Q: The target is a DUF6795 domain-containing protein from Microbulifer: MQKKHKFKLFLISFLLIAISPGGTNAMASFNPFKACTFSEMKIKLTLNGEPVSGAKITRSIQWQKEWIDTFTSDEDGIAVLPAKFSNSLTQVLPVEFVVSQAIDVSYENKNYEVWVYAKRSPGENSEMGKPLNLTCELTDETRLEEIFDSALLTSCQFN

The starting nanobody, numbered sequentially along its chain, is: QVQLQESGGGLVQPGGSLRLSCAASGFTFSDYALYWVRQAPGEGREWVSVIRISGDKKYYADSVKGRFTIARDNVKNTLYLLMDSLKSDDTAVYYCAASPERVLFREEGIHWGQGTQVTVSS

Modelled complex:
């Protein structure tokens, strides 16, 4: 509750911010708000320590509707998932920013859930406070972590 | 109306065990992911454990892994937390919670229980 209370106070402050806009004067000259819904992620996949080439990586991003893209790991087991930004103009009203993020890896007819997170800030790299540079050993168990008062399910290690 | 009610908390010595229960009503229990979250005095909330709709997908915070077991009974609409090898650091109010799977960890989609106190003290 206290974590949501800060965001609820932000929503209450939104009422005050709407009356007294700051920064770029967002209320007076509304431009599309650019929000990072998934920061750029470099992911290296290994299986028993060996690079996993040709794995299908499915990224799911859901703010108001689900958006999905896919990637393939290269010969070194590496994929770079580019940052994704919201470009929807229909969302000009301030709403609570909460984006559901998921990364699933499919390799040799097995699925691995390597990342499940709720991003609560529109800033780039706000998930971890640093660039997302991960190594995911597919034999590792998924664990539950807390990052900046948000829960993270991951099997990956940060570099 | 969604209701979650925890029970089974109490005072226990270090090394002891407790089983928490969370009785649920007002929603289709088997369609929801379920959580245990704890809050120690003067501290923020900590996500302790998550069990997905598939009861085989269970996750634990490092602080409790190997000591706590989450389980769900979809016939009785009850969530459990079996706590073994309790330590003083486990002292907290324990809350159960539920959300649809598509909004895992999004607090606006979570239904919260009232909490049950667990105290680990010699």
């Amino acid at each position: 509750m206290q974590k949501k209370h800060k965001f609820k106070l932000f929503l209450i402050s939104f009422l005050l911010i709407a009356i007294s806009p700051g920064g770029t004067n967002a209320m007076a000259s509304f431009n599309p708000f650019k929000a990072c819904t998934f920061s750029e992620m470099k992911i290296k996949l290994t299986l028993n320590g060996e690079p996993v080439s040709g794995a299908k990586i499915t990224r799911s991003i859901q703010w108001q509707k689900e958006w999905i893209d896919t990637f393939t790991s290269d010969e070194d087991g590496i994929a770079v998932l580019p940052a994704k930004f919201s470009n929807s103009l229909t969302q000009v009203l301030p709403v609570e920013f909460v984006v559901s993020q998921a990364i699933d890896v499919s390799y040799e007819n097995k699925n691995y859930e390597v990342w499940v997170y709720a991003k609560r800030s529109p800033g780039e790299n706000s998930e971890m406070g640093k660039p997302l540079n991960l190594t995911c050993e597919l034999t590792d168990e998924t664990r539950l972590e807390e990052i900046f008062d948000s829960a993270l399910l991951t099997s990956c290690q940060f570099n | 109306q969604v209701q979650l009610q925890e029970s089974g908390g109490g005072l226990v010595q270090p090394g002891g065990s407790l089983r928490l229960s969370c009785a649920a009503s007002g929603f289709t229990f088997s369609d929801y992911a379920l959580y245990w979250v704890r809050q120690a005095p003067g501290e923020g909330r900590e996500w302790v454990s998550v069990i997905r709709i598939s009861g085989d997908k269970k996750y634990y915070a490092d602080s409790v892994k190997g000591r706590f077991t989450i389980a769900r009974d979809n016939v009785k609409n009850t969530l459990y937390l079996l706590m073994d090898s309790l330590k003083s650091d486990d002292t907290a109010v324990y809350y159960c919670a539920a959300s649809p799977e598509r909004v895992l960890f999004r607090e606006e989609g979570i239904h919260w229980g009232q909490g049950t106190q667990v105290t680990v003290s010699s």

A: Every structure and effect on binding here is computed, not measured.

Q: Should the binder with arginine 52 to histidine, phenylalanine 105 to methionine and glutamate 108 to lysine be considered a gain-of-binding variant?

A: No, predicted binding falls sharply, so the start remains the template. There, CDR2's Arg52 forms a salt bridge with target Glu113, while in CDR3, Phe105 covers a hydrophobic patch and Glu108 sits near target Glu96. The candidate has no reliable pose, and no single mutation can be blamed.

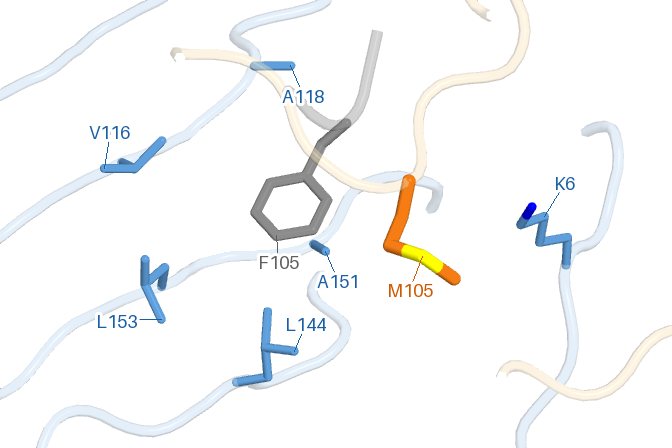
Phenylalanine 105 to methionine, old side chain gray and new orange, with target Val116, Leu144, Ala151 and Leu153 in blue. The close-ups each come from a single predicted structure, whose polar contacts are dashed; only those that persist from model to model count as bonds in the text.

Q: What does phenylalanine 105 to methionine do alongside arginine 106 to histidine?

A: The pair greatly weakens predicted binding. The template's Arg106 hydrogen-bonds to target Ser100 and the Trp63 backbone. Histidine may miss those partners, and methionine lacks phenylalanine's flat face, but the new contacts are uncertain.

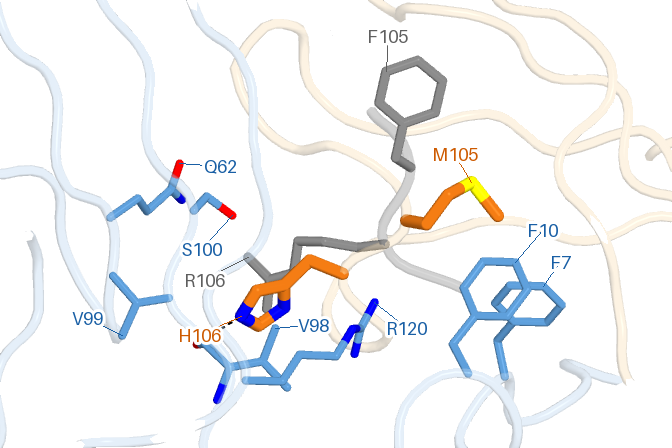
Phenylalanine 105 to methionine and arginine 106 to histidine, with target Val98, Ser100 and Arg120.

Q: True or false: with leucine 104 to tryptophan, arginine 106 to histidine and glutamate 107 to alanine, the binder no longer matches the template.

A: True, it is predicted to bind far less well. The template's Leu104 rests against target Val116, where tryptophan may be too bulky, though three CDR3 mutations and no dependable pose leave the cause open.

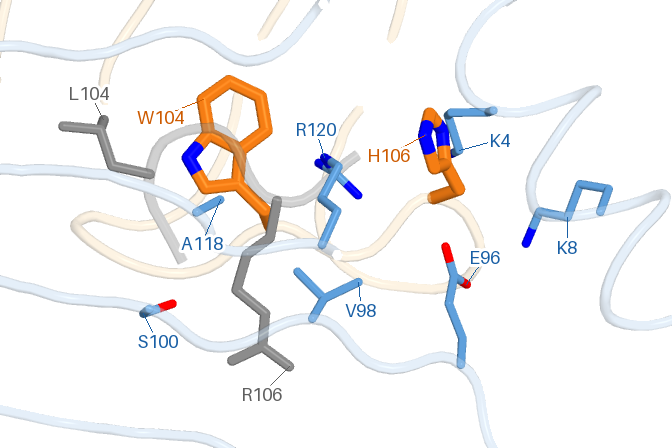
Arginine 106 to histidine and leucine 104 to tryptophan, overlaid on the template's pose, with target Val98, Ser100 and Arg120.

Q: Might glutamate 107 to glycine alone make a weaker binder?

A: Yes, much weaker in the prediction, with no convincing placement. The template's Glu107 only grazes target Lys4 and Arg120, so contacts explain little. Glycine may loosen the loop or sacrifice a useful charge attraction.

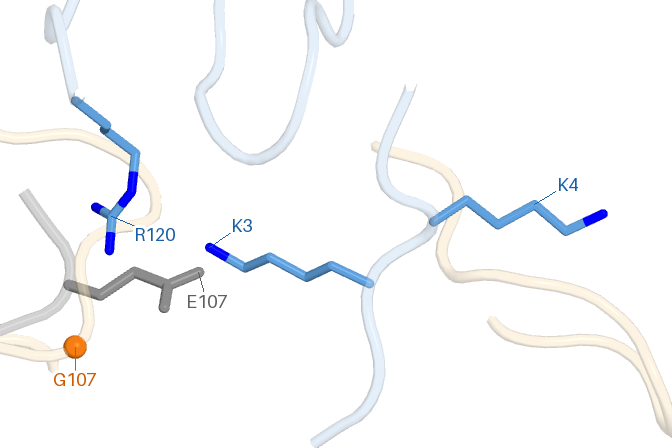
Glutamate 107 to glycine, with target Lys3, Lys4 and Arg120.

Q: Should arginine 106 to asparagine count as a gain?

A: Yes, a large predicted gain, and this becomes the template. Asn106 keeps the contacts with target Val98 and Ser100 but gives up the bond to Trp63. The pose shifts, and binder Lys65 loses its salt bridge to target Glu141. A compact polar side chain may let CDR3 settle more comfortably.

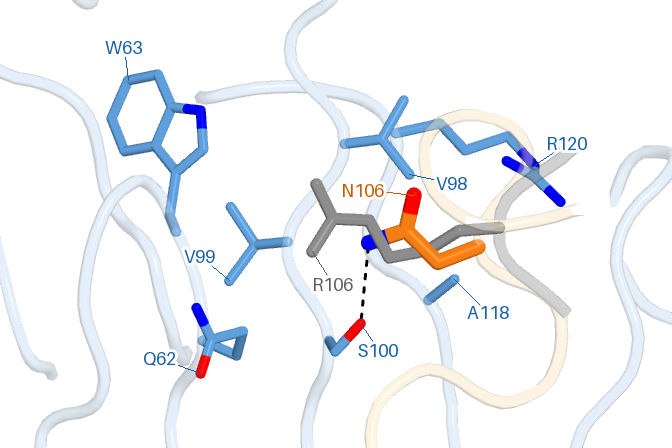
Arginine 106 to asparagine, with target Trp63, Val98 and Ser100.

Q: What does phenylalanine 105 to asparagine do to binding?

A: It weakens predicted binding severely and leaves the pose unresolved. The template's ring lies against target Leu144, Ala151 and Leu153, a nonpolar strand surface that a small amide probably covers poorly.

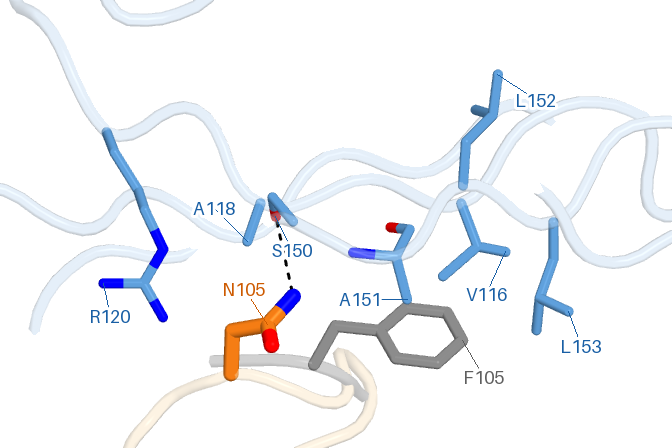
Phenylalanine 105 to asparagine, with target Val116, Ala151 and Leu153.

Q: True or false: with valine 103 to tyrosine, binding falls short of the template's.

A: False; it is predicted to bind about as well, and the template stays. Either side chain at this CDR3 position merely brushes target Gln62 and Ser100. A new backbone hydrogen bond from binder Arg102 to target Ser100 brings no evident benefit.

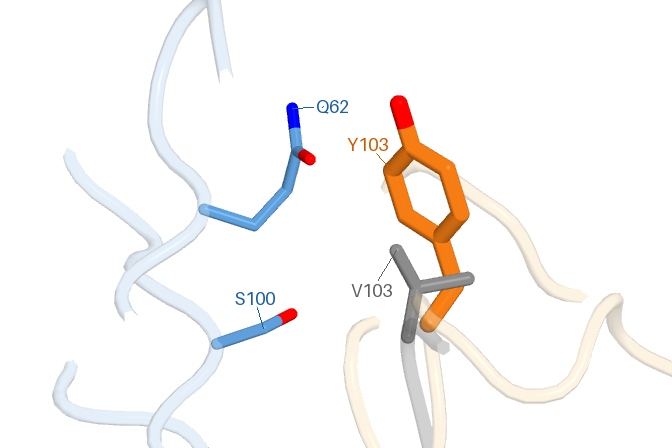
Valine 103 to tyrosine, with target Gln62 and Ser100.

Q: I wonder whether serine 54 to aspartate, valine 103 to tyrosine and glutamate 108 to proline together make a weaker binder.

A: Not weaker; predicted stronger, in fact, and all three enter the template. Pro108 keeps the packing against target Val98 while removing a negative charge beside target Glu96, and binder Phe105 now reaches target Leu152. Relieved repulsion is plausible but not isolated: position 54 in CDR2 makes no lasting contact, and Tyr103 alone is neutral.

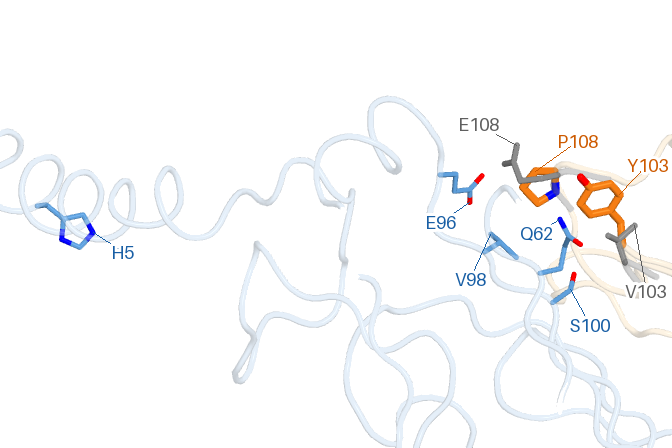
Glutamate 108 to proline and valine 103 to tyrosine, with target Glu96, Val98 and Ser100.

Q: Should arginine 102 to glutamate with proline 108 to glutamate be considered a gain?

A: No, predicted binding drops steeply, and no clear pose emerges. The template's Arg102 bonds through its backbone to target Ser100, and its Pro108 meets target Val98. Two added acids may be unwelcome near target Glu66 and Glu96.

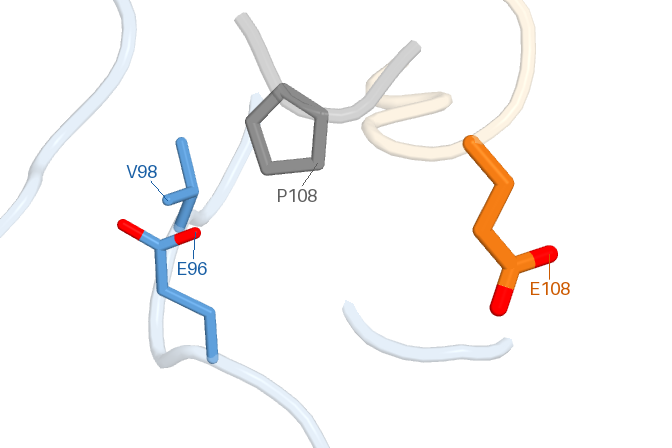
Proline 108 to glutamate, overlaid on the template's pose, with target Glu96 and Val98.

Q: What does tyrosine 59 to glycine do?

A: It greatly weakens predicted binding. This CDR2 ring leans on target Thr142 and Leu153, whereas glycine hardly reaches the surface. Binder Trp47 and Tyr60 pick up contacts with target Leu144, apparently too little to replace the ring.

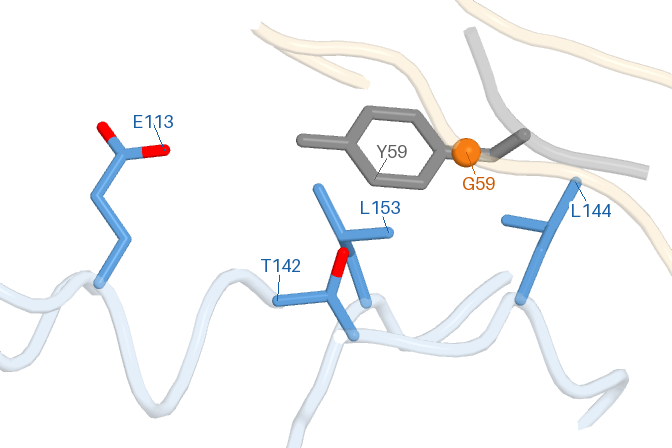
Tyrosine 59 to glycine, with target Thr142, Leu144 and Leu153.

Q: True or false: leucine 104 to asparagine with phenylalanine 105 to serine binds less well than the template.

A: True, far less well by prediction, with no trustworthy pose. The original pair covers target Val116, Leu144 and Ala151 through Leu153. Small polar replacements probably forfeit that hydrophobic burial.

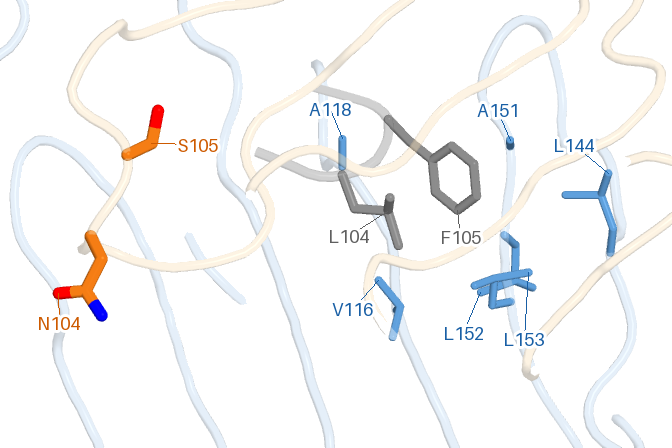
Leucine 104 to asparagine and phenylalanine 105 to serine, overlaid on the template's pose, with target Val116, Leu144 and Leu153.

Q: Does tyrosine 103 to phenylalanine make a weaker binder?

A: Not weaker, just about equivalent in the prediction, so the template keeps tyrosine. Both rings only skim target Ser100, suggesting that the hydroxyl contributes little.

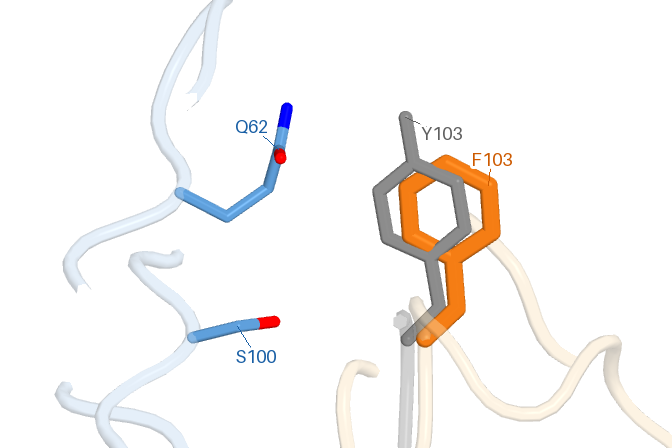
Tyrosine 103 to phenylalanine, with target Gln62 and Ser100.

Q: Should proline 108 to asparagine with glycine 109 to tyrosine count as a gain?

A: Yes, it gains predicted binding and becomes the template. Asn108 still touches target Val98 and adds a hydrogen bond to the Glu96 backbone, which a neutral amide can approach without repulsion. Binder Tyr103 now meets target Gln62, while binder Arg102 loses its bond to target Ser100. The new Tyr109 has no consistent contact but might shape the loop, so credit belongs to the pair.

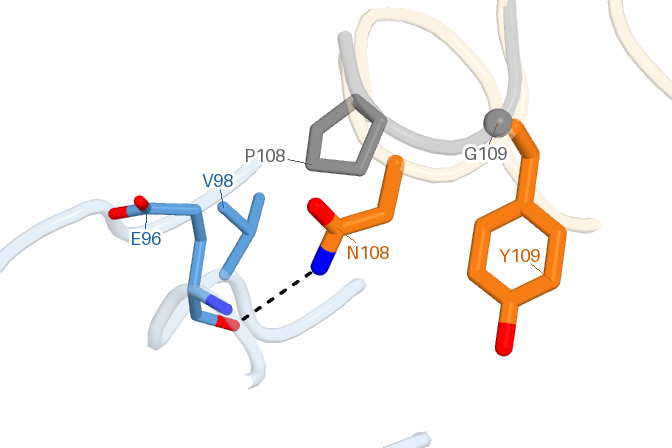
Proline 108 to asparagine and glycine 109 to tyrosine, with target Glu96 and Val98.

Q: What do tyrosine 59 to phenylalanine and phenylalanine 105 to tyrosine do together?

A: They weaken predicted binding. Phe59 keeps its predecessor's contacts and adds target Leu144, but Tyr105 loses target Leu144 and Leu152. A hydroxyl may suit that oily patch poorly, although neither mutation is seen alone.

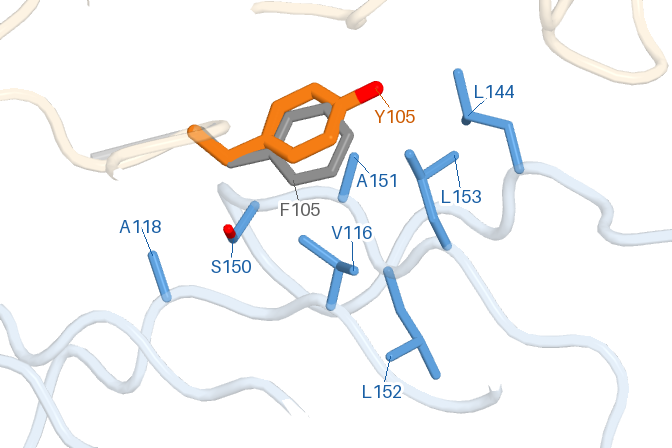
Phenylalanine 105 to tyrosine, with target Leu144, Ala151, Leu152 and Leu153.

Q: True or false: with tyrosine 59 to histidine, the binder falls behind the template.

A: False; predicted binding holds roughly steady, and the template is unchanged. Histidine also lies against target Thr142 and Leu153, so a smaller ring seems sufficient, even though binder Val50 loses touch with target Leu144.

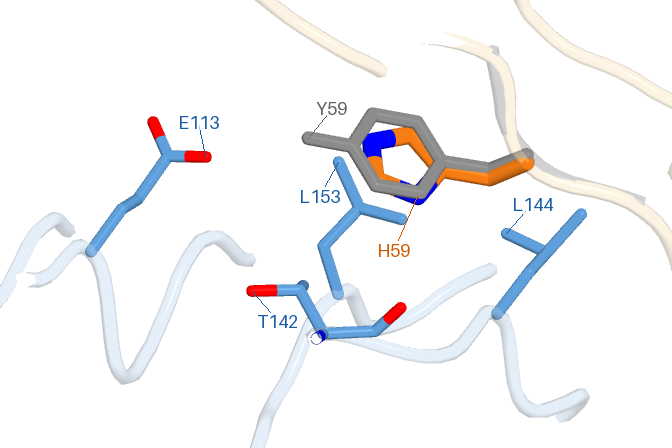
Tyrosine 59 to histidine, with target Thr142, Leu144 and Leu153.

Q: Might asparagine 106 to valine with glutamate 107 to tryptophan make a weaker binder?

A: Yes, a far weaker one is expected. Valine still touches target Val98 but loses the hydrogen bonds to its backbone and to Ser100. Tryptophan trades the salt bridge that the template's Glu107 now makes with target Arg120 for contacts with target Asp149. Either loss could matter.

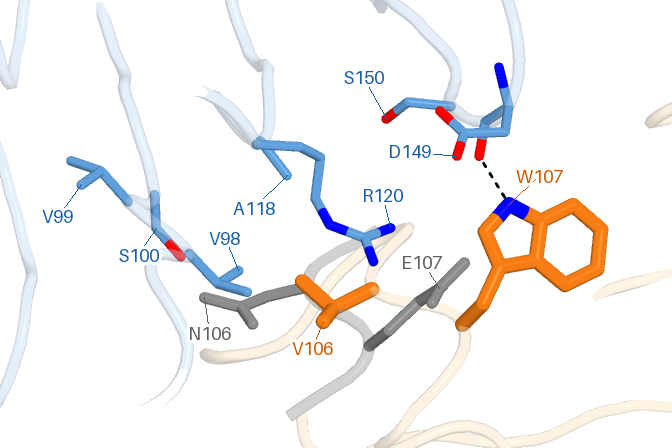
Asparagine 106 to valine and glutamate 107 to tryptophan, with target Val98, Ser100, Arg120 and Asp149.

Q: Should asparagine 106 to isoleucine be considered a gain?

A: No, it brings a large predicted loss. Isoleucine preserves packing against target Val98, but its side chain cannot hydrogen-bond. Binder Leu104 also leaves target Val116, and the salt bridge to target Arg120 breaks, suggesting that asparagine's bonds position the surrounding loop.

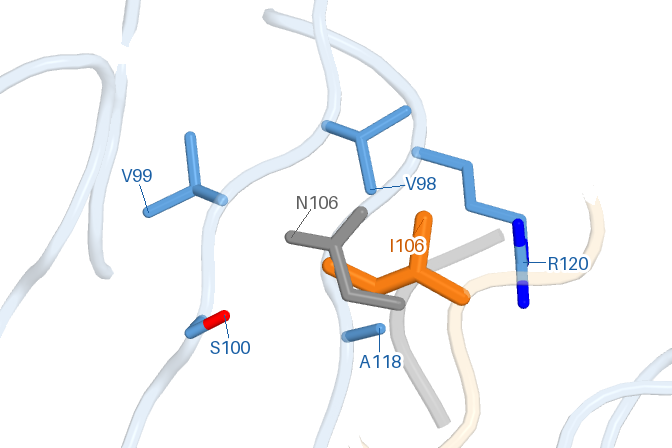
Asparagine 106 to isoleucine, with target Val98, Ser100 and Arg120.

Q: What do phenylalanine 105 to asparagine and asparagine 108 to tyrosine do?

A: They weaken predicted binding greatly. Asn105 bonds to the target's Val116 backbone but abandons its Leu144, Leu152 and Leu153. Tyr108 touches target Glu96 and Val98 without the former backbone bond. Losing the phenylalanine may be explanation enough, given that mutation's earlier effect alone.

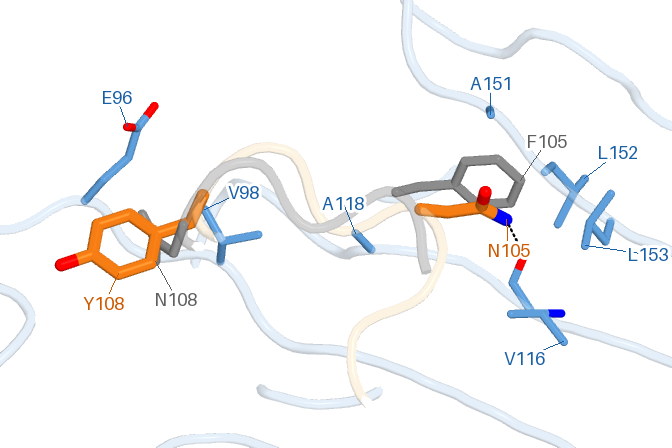
Phenylalanine 105 to asparagine and asparagine 108 to tyrosine, with target Glu96, Val98, Val116 and Ala151.

Q: Which candidate is best overall?

A: The one carrying serine 54 to aspartate, valine 103 to tyrosine, arginine 106 to asparagine, glutamate 108 to asparagine and glycine 109 to tyrosine. It is predicted to bind far better than the start, with a confidently modelled interface: QVQLQESGGGLVQPGGSLRLSCAASGFTFSDYALYWVRQAPGEGREWVSVIRIDGDKKYYADSVKGRFTIARDNVKNTLYLLMDSLKSDDTAVYYCAASPERYLFNENYIHWGQGTQVTVSS

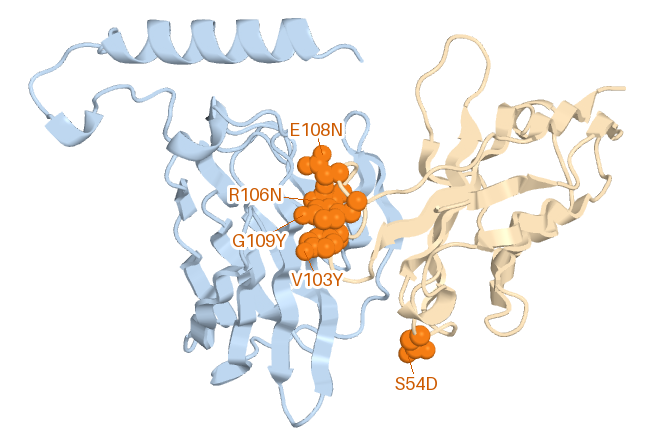
The final complex, target pale blue and binder pale orange, with side chains that differ from the start as orange spheres.

Q: What does this target want from a binder?

A: The predictions favor hydrophobic cover for its strands: binder Phe105 over target Leu144 and Ala151 through Leu153, binder Leu104 on target Val116, and a ring such as tyrosine or histidine at binder position 59. The binder's Trp47 and Val50 extend that packing, while its Arg52 and Arg102 pair with target Glu113 and Glu66.

They also favor precise polar contacts from CDR3: Asn106 bonding to target Val98 and Ser100, Glu107 facing target Arg120, and an uncharged residue such as asparagine at 108 beside target Glu96. They argue against polar replacements at binder position 105, branched hydrophobic ones at 106, an acid at 108, and glycine at 59 or 107.